The binder, a nanobody, covers a patch of helices, loops and strands on a MaoC-like domain-containing protein from Chloroflexota, where hydrophobic side chains lie beside acidic ones. All structures here are computed, and the binding outcomes are inferred from them rather than measured.

Target sequence: MGSDVAVSAYLEKPRRRGGLEFITAVCTVTSGSTKSLTSKSTVLVPSETPREGAAREESAAESAVESGLTPVAKAITQEQLNAYAVASGDDNPLHLDAEFATKTQFGGIIAHGMLTLAFISEMMAHAHGRAWLKSGALRVRFKGAAYVGDRVQAWGNLTKEQDSAKTYSVGVKNSTSGQDLITGTASLNIE

Starting nanobody: QVQLQESGGGLVQAGGSLRLSCAASGSTFDIILMGWYRQAPGKQRELLASITNDGPTYYADSVKDRFTISRDNAKNTVYLQINSLKPEDTAVYYCNSYDGVMVPFFLQYWGQGTQVTVSS

Computed backbone of the complex, before any changes:
């Protein structure tokens, strides 16, 4: 190994359709002297709050392993959020300043939503490499917050495989609170 | 969608003051936080001040004694009063909004910026 890996991302202008917002993240990966790879991932965010009753009973780690995915488990720390703010340019004080954040409706510092989404992308990239970066797509709902001190875990299950296309059910669970943070689907084409 | 339009920039002598305005239009109901940033040539964009829809404010240490953020909810407009201006304050000033769609996933919207130039 011995090479640094850099990941940069930005969001394209959101599109609204059918009560949903479609948000596309464009990710570029660079490793040492290796040419960068660029991928697009589309995230769907409901414009309204749908009523959601489904609960996740499975261990996220077990599901990821059974699908051939390496689970991504993270402890949410202030150092992590500070680093993400620098890398992403999202330096909103809601993620960085405890005195301010405790005054907001959230009552404390919360992780960037895009950071927790990136754990799904990290899990998929680890499993599928360039195929994920070239053709990966995410369609997700954000359902909850991760606070500093929480533990979170990305999970996924293979749900459809036809020819070169794979579709997974994916999400991020807050292991500390037991709450789903993200649920949705990931899809890609294997070359 | 949210559209942001800044105004109030211009040329001012050191020691002077300006009031910047940022009018928000479009789907503004879900905006939970608005803020002001600036970017000088060759430098990274920096956060100056933020104000939530329910009142709490944030100020960067570099400006907390000279800048004041305020909000007119009826007009969906946020203001930045910038006092005791120095040549170092010369930059493009950008308005930003942070939209909470459902839960803690946030969309950011940016204005086009307004130039502030402080002469010695």
């Amino acid at each position: 190994m011995g090479s640094d890996v850099a990941v940069s991302a930005y969001l394209e202008k959101p599109r609204r359709r059918g009560g949903l917002e479609f948000i596309t993240a464009v990710c570029t990966v660079t490793s040492g002297s290796t040419k960068s790879l660029t991928s697009k991932s589309t995230v769907l965010v409901p414009s309204e709050t749908p009523r959601e009753g489904a609960a996740r009973e499975e261990s996220a780690a077990e599901s990821a392993v059974e699908s051939g995915l390496t689970p991504v488990a993270k402890a949410i720390t202030q150092e992590q959020l500070n680093a993400y703010a620098v890398a992403s340019g999202d330096d909103n004080p809601l993620h960085l300043d405890a005195e301010f954040a405790t005054k907001t409706q959230f009552g404390g510092i919360i992780a960037h939503g895009m950071l927790t989404l990136a754990f799904i992308s990290e899990m998929m990239a680890h499993a599928h490499g360039r195929a994920w970066l070239k053709s990966g797509a995410l369609r997700v709902r954000f359902k909850g917050a991760a606070y500093v001190g929480d533990r979170v875990q990305a999970w996924g299950n293979l749900t459809k495989e036809q020819d070169s296309a794979k579709t997974y059910s994916v999400g991020v669970k807050n292991s500390t609170s037991g709450q789903d943070l993200i649920t949705g689907t990931a899809s890609l084409n294997i070359e | 969608q949210v559209q942001l339009q800044e105004s109030g920039g211009g040329l001012v002598q050191a020691g002077g003051s300006l009031r910047l305005s940022c009018a928000a239009s479009g789907s503004t109901f879900d905006i939970i936080l608005m803020g002001w940033y600036r970017q000088a040539p060759g430098k990274q964009r920096e956060l100056l001040a933020s104000i939530t829809n329910d009142g709490p404010t944030y100020y960067a240490d570099s400006v907390k004694d000279r800048f004041t953020i305020s909000r007119d909810n009826a007009k969906n407009t946020v203001y930045l009063q910038i006092n005791s201006l120095k040549p170092e304050d010369t930059a493009v000033y950008y308005c930003n909004s942070y939209d909470g769609v459902m839960v803690p996933f946030f969309l950011q919207y940016w204005g086009q910026g307004t130039q502030v130039t402080v002469s010695s």

Numbering is sequential along each chain, and substitutions are always in the binder.

## Round 1

The variant with glutamine in place of Met102, alanine in place of Pro104 and valine in place of Phe105 is predicted to bind far more tightly than the start. Residue 102 leaves target Pro50 and hydrogen-bonds to the backbone of target Phe142. Ala104 forms a backbone hydrogen bond with target Gly113, perhaps helped by the amide hydrogen proline lacks. Val105 keeps Phe142 but loses target Val45 and Met114. These CDR3 substitutions together define the working design.

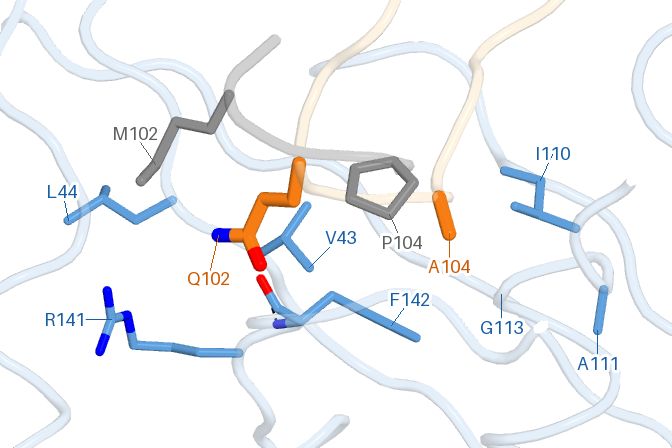
Ala104 and Gln102 near target Gly113 and Phe142, with old side chains gray, new ones orange and target residues blue. Dashes in these pictures mark polar contacts in a single prediction; the text counts only contacts that most of the models share.

## Round 2

Leucine in place of Thr57, histidine in place of Tyr58 and isoleucine in place of Phe106 amount to a large predicted downgrade. No reliable pose emerges. Tyr58 had rested on target Pro93, Asp97 and Phe100, and binder Phe106 on target Leu94, His95, Phe106 and Ile110. Smaller side chains may cover these patches poorly.

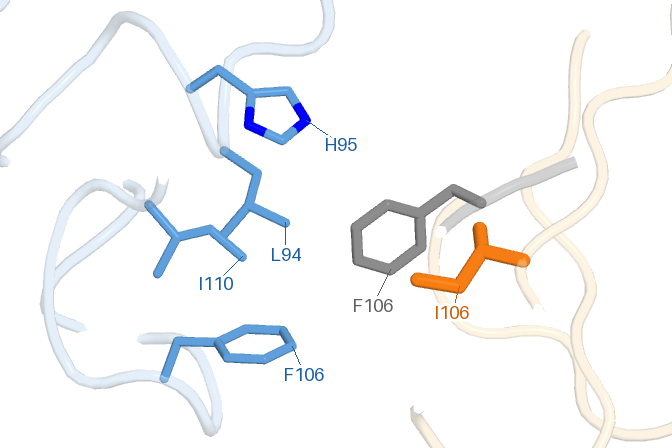
Isoleucine at 106, with target Leu94, His95, Phe106 and Ile110.

## Round 3

Glutamine in place of Thr52, lysine in place of Tyr58 and glutamine in place of Val103 give a large predicted affinity loss. Placement becomes uncertain. Thr52 and Tyr58 both lay against target Phe100, whose ring probably suits flexible polar chains less well.

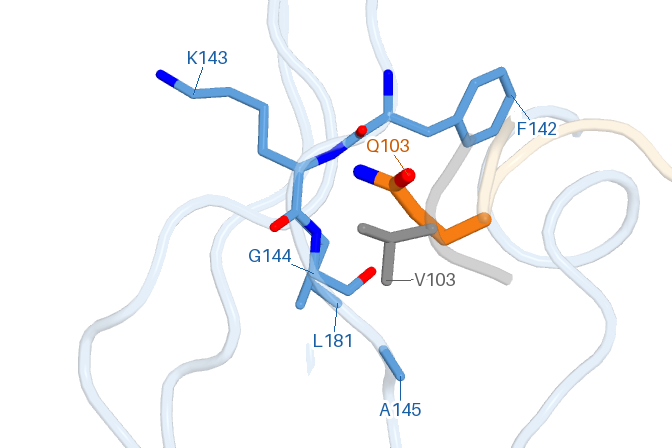
Glutamine at 103, with target Lys143, Gly144 and Ala145.

## Round 4

The predicted effect of isoleucine in place of Leu33, proline in place of Val103 and phenylalanine in place of Val105 is an improvement. Ile33 keeps target Phe100 and adds Leu94. Pro103 meets target Phe142 and Lys143, leaving Gly144 and Ala145. The restored Phe105 reaches target Val7 and Met114 as well as Phe142, suggesting fuller hydrophobic packing. All three carry forward into the working design.

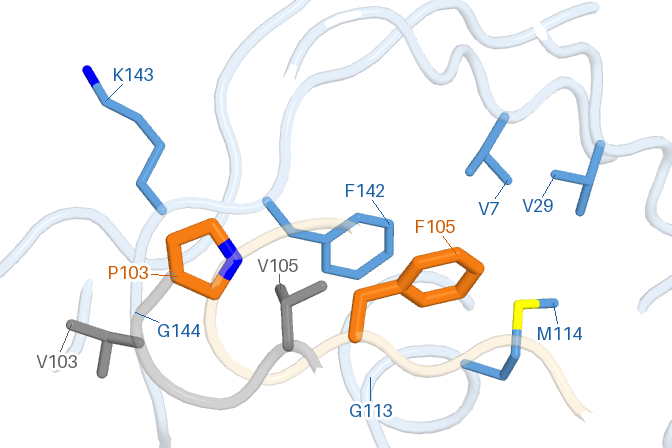
Phe105 and Pro103, with target Val7, Met114, Phe142 and Lys143.

## Round 5

With tryptophan in place of Phe29, tyrosine in place of Val101 and tyrosine in place of Phe106, the binder is predicted to bind far less tightly. Its pose is unresolved. Residues 29 and 101 had little or no contact, whereas a hydroxyl at 106 may sit badly among target Leu94, Phe106 and Ile110.

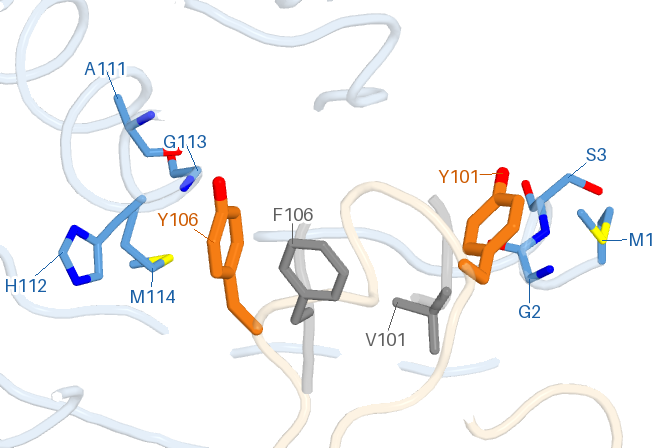
Tyrosines at 106 and 101, with target Gly2, His112 and Met114.

## Round 6

Glutamate in place of Thr57, phenylalanine in place of Ala104 and isoleucine in place of Phe105 are a large computed downgrade. No dependable complex forms. A ring may not fit where Ala104 touched target Ala145, and residue 105 gives up its aromatic packing.

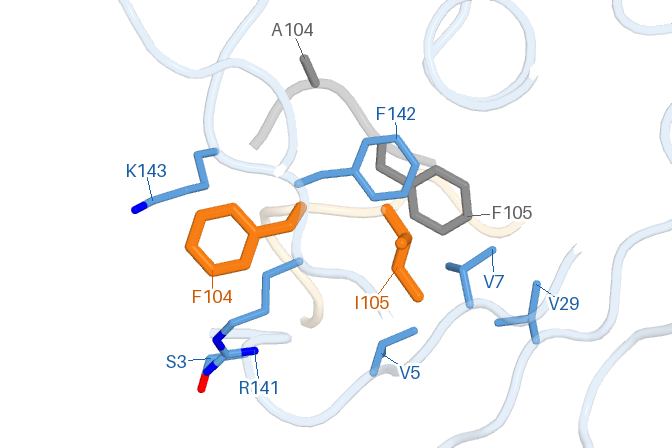
Phenylalanine at 104 and isoleucine at 105, with target Val7 and Phe142.

## Round 7

Alanine in place of Phe29, leucine in place of Asp30 and tyrosine in place of Phe105 bring a large loss of predicted affinity. The binder is not reliably placed. Only residue 105 had stable target contacts, and their nonpolar character may disfavor a hydroxyl.

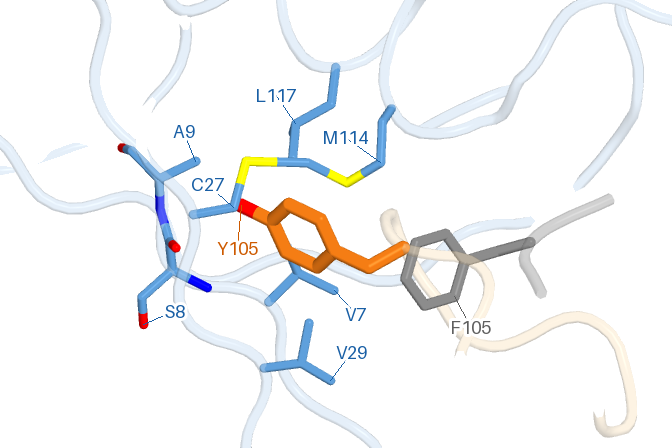
Tyrosine at 105, with target Val7, Val29 and Met114.

## Round 8

The modelled effect of asparagine in place of Pro56, isoleucine in place of Tyr98 and phenylalanine in place of Leu107 is a reduction in binding. Ile98 keeps target Asn92 but cannot make tyrosine's hydrogen bonds to target Asp90 and His95. Asn56 only grazes target Lys103. The pose shifts, breaking the bond from binder Tyr37 to target Asp91. Phe107 adds target Leu37 and Ser39, apparently without compensating.

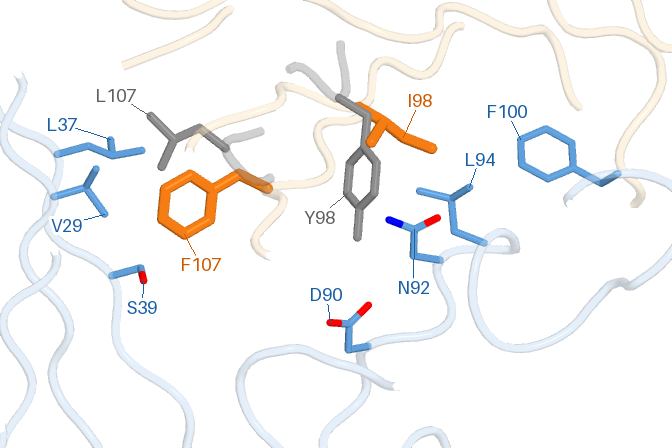
Ile98 and Phe107, with target Val29, Leu37, Asp90 and Asn92.

## Round 9

The variant with tryptophan in place of Phe29, valine in place of Pro103 and leucine in place of Phe105 is expected to bind far less tightly. No trustworthy pose results. It undoes two round 4 substitutions that engaged target Phe142, but the earlier design tolerated valine at both sites, so contacts alone do not explain the drop.

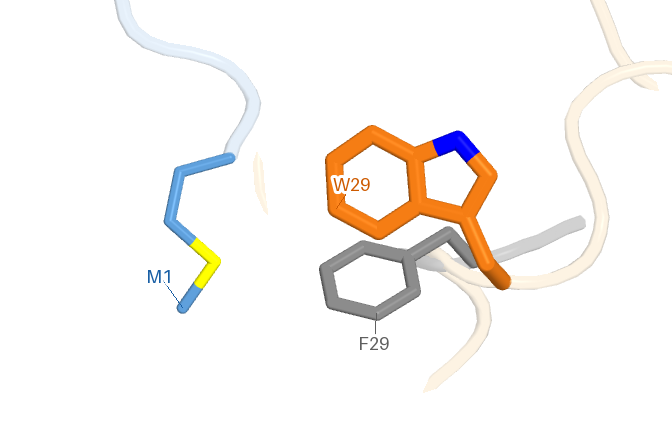
Tryptophan at 29, with target Met1.

## Round 10

Serine in place of Tyr58, phenylalanine in place of Val101 and alanine in place of Gln102 constitute a large predicted downgrade. Docking is uncertain. Serine lacks the ring that covered target Pro93 and Phe100, and alanine cannot reproduce glutamine's hydrogen bonds to the backbone of target Val5 and Phe142.

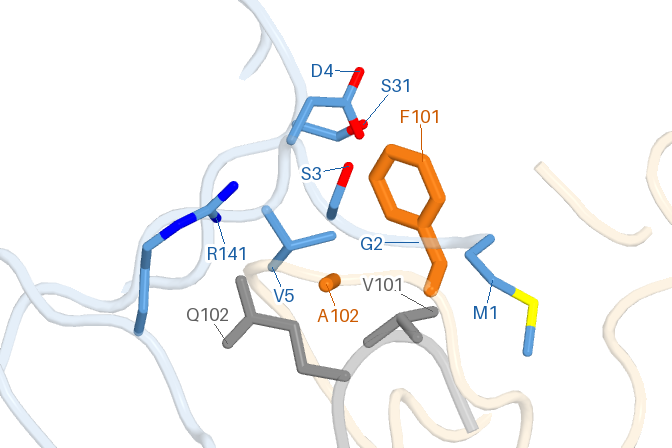
Alanine at 102 and phenylalanine at 101, with target Gly2, Val5 and Arg141.

## Round 11

Leucine in place of Tyr58, tryptophan in place of Phe105 and glutamine in place of Leu107 yield a large computed affinity loss. The pose is again unsettled. Hydrophobicity alone may not suffice at 58, and residue 107 turns polar where it met target Val29.

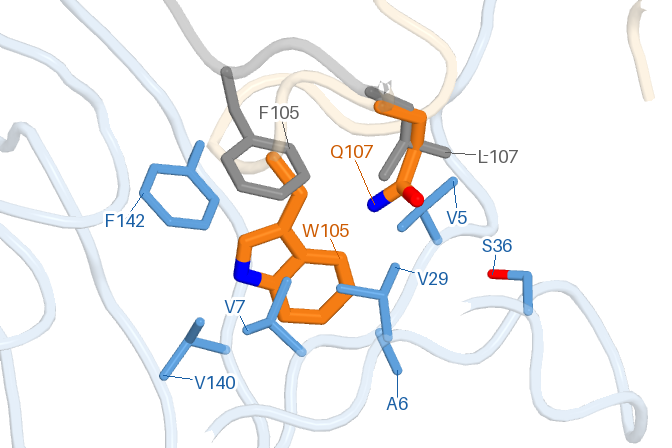
Tryptophan at 105 and glutamine at 107, with target Val7, Val29 and Phe142.

## Round 12

The effect of methionine in place of Ile32, glycine in place of Phe106 and methionine in place of Leu107 is a large reduction in predicted binding. Gly106 loses the hydrophobic cluster, although Met32 now touches target Phe106. The binder shifts, and residue 107 moves from target Val29 to Leu11, Pro14 and Ile23. This suggests that the ring at 106 helps anchor CDR3.

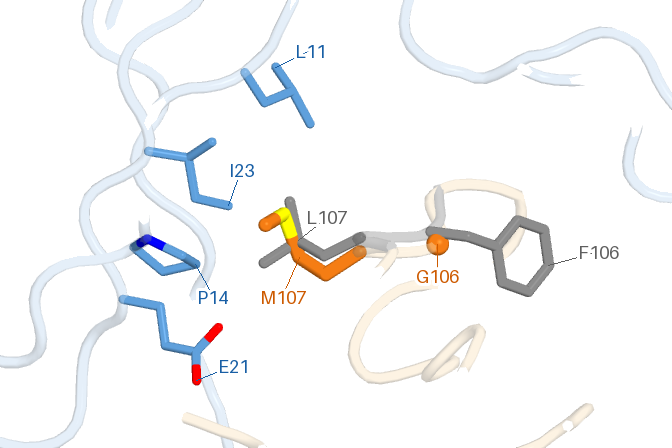
Met107 and Gly106, with target Leu11, Pro14 and Ile23.

## Round 13

With leucine in place of Asp30, threonine in place of Ile33 and tyrosine in place of Gln108, predicted binding is far weaker. No credible pose is found. Only Ile33 had substantial contacts, with target Leu94 and Phe100, which smaller, polar threonine probably matches poorly.

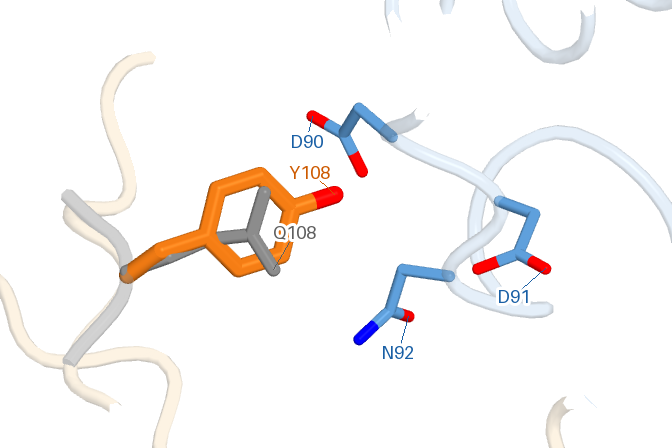
Tyrosine at 108, with target Asp90, Asp91 and Asn92.

## Round 14

Tyrosine in place of Asp30, glutamine in place of Pro103 and tryptophan in place of Phe105 are a predicted downgrade. Residue 30 still has no stable contact. Gln103 trades target Phe142 for Gly144. Trp105 keeps target Met114 and Phe142 but exchanges Val7 for Ala25 and Val43, so the larger ring is accommodated, though perhaps less snugly.

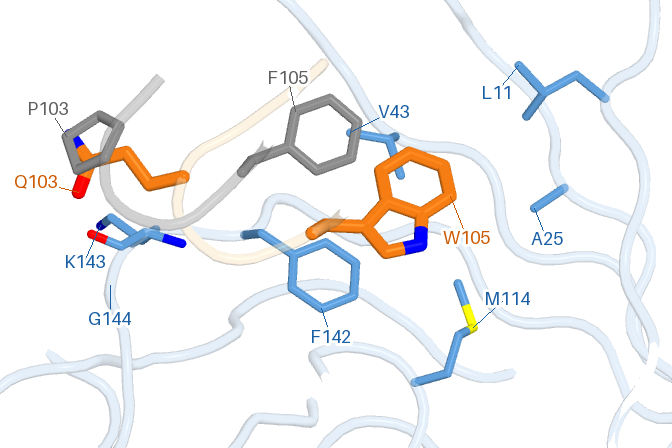
Trp105 and Gln103, with target Ala25, Val43, Met114 and Lys143.

## Round 15

Leucine in place of Ile32, tryptophan in place of Thr57 and tryptophan in place of Tyr98 produce a large modelled affinity loss. Placement is unreliable. Residues 32 and 57 were peripheral, so the likelier cause is losing the hydroxyl suited to target Asp90 and His95.

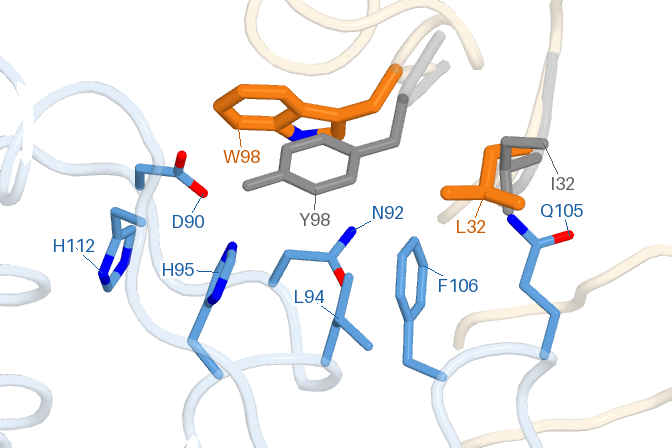
Tryptophan at 98 and leucine at 32, with target Asp90, His95 and Gln105.

## Round 16

The predicted effect of alanine in place of Ser50, leucine in place of Tyr98 and glycine in place of Ala104 is a large reduction in binding. No firm pose emerges. Leucine cannot supply the side-chain hydrogen bonds at 98, and glycine may loosen the loop beside target Ala145.

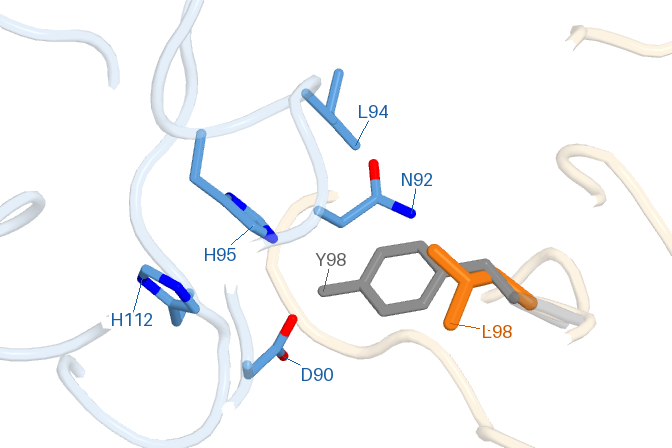
Leucine at 98, with target Asp90, Asn92 and His95.

## What the target favors

The round 4 design is the best overall and is predicted to bind far more tightly than the start. It differs by Ile33, Gln102, Pro103 and Ala104.

Final nanobody: QVQLQESGGGLVQAGGSLRLSCAASGSTFDIIIMGWYRQAPGKQRELLASITNDGPTYYADSVKDRFTISRDNAKNTVYLQINSLKPEDTAVYYCNSYDGVQPAFFLQYWGQGTQVTVSS

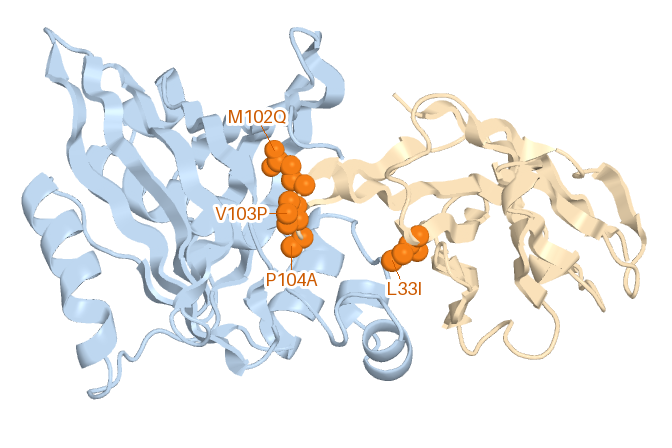
The final complex, target pale blue and binder pale orange, with side chains that differ from the start as orange spheres.

No substitution was tested alone, so individual roles remain inferences. The predictions favor binder tyrosine at 58 over target Pro93 and Phe100, tyrosine at 98 bonding to target Asp90 and His95, and phenylalanine at 106 in the cluster around target Leu94 and Ile110. Every variant altering one of these fares worse.

Along CDR3, they favor glutamine at 102 to bond with the target backbone, proline at 103, small alanine at 104, and phenylalanine at 105 against target Val7, Met114 and Phe142, although valine is tolerated there. Aliphatic residues suit 33 and 107, while framework Tyr37 and Arg45 bond to target Asp91 and the Gly89 backbone. The predictions argue against removing the anchoring rings or putting polar groups into hydrophobic contacts, and show no benefit from variants with added bulk at peripheral positions.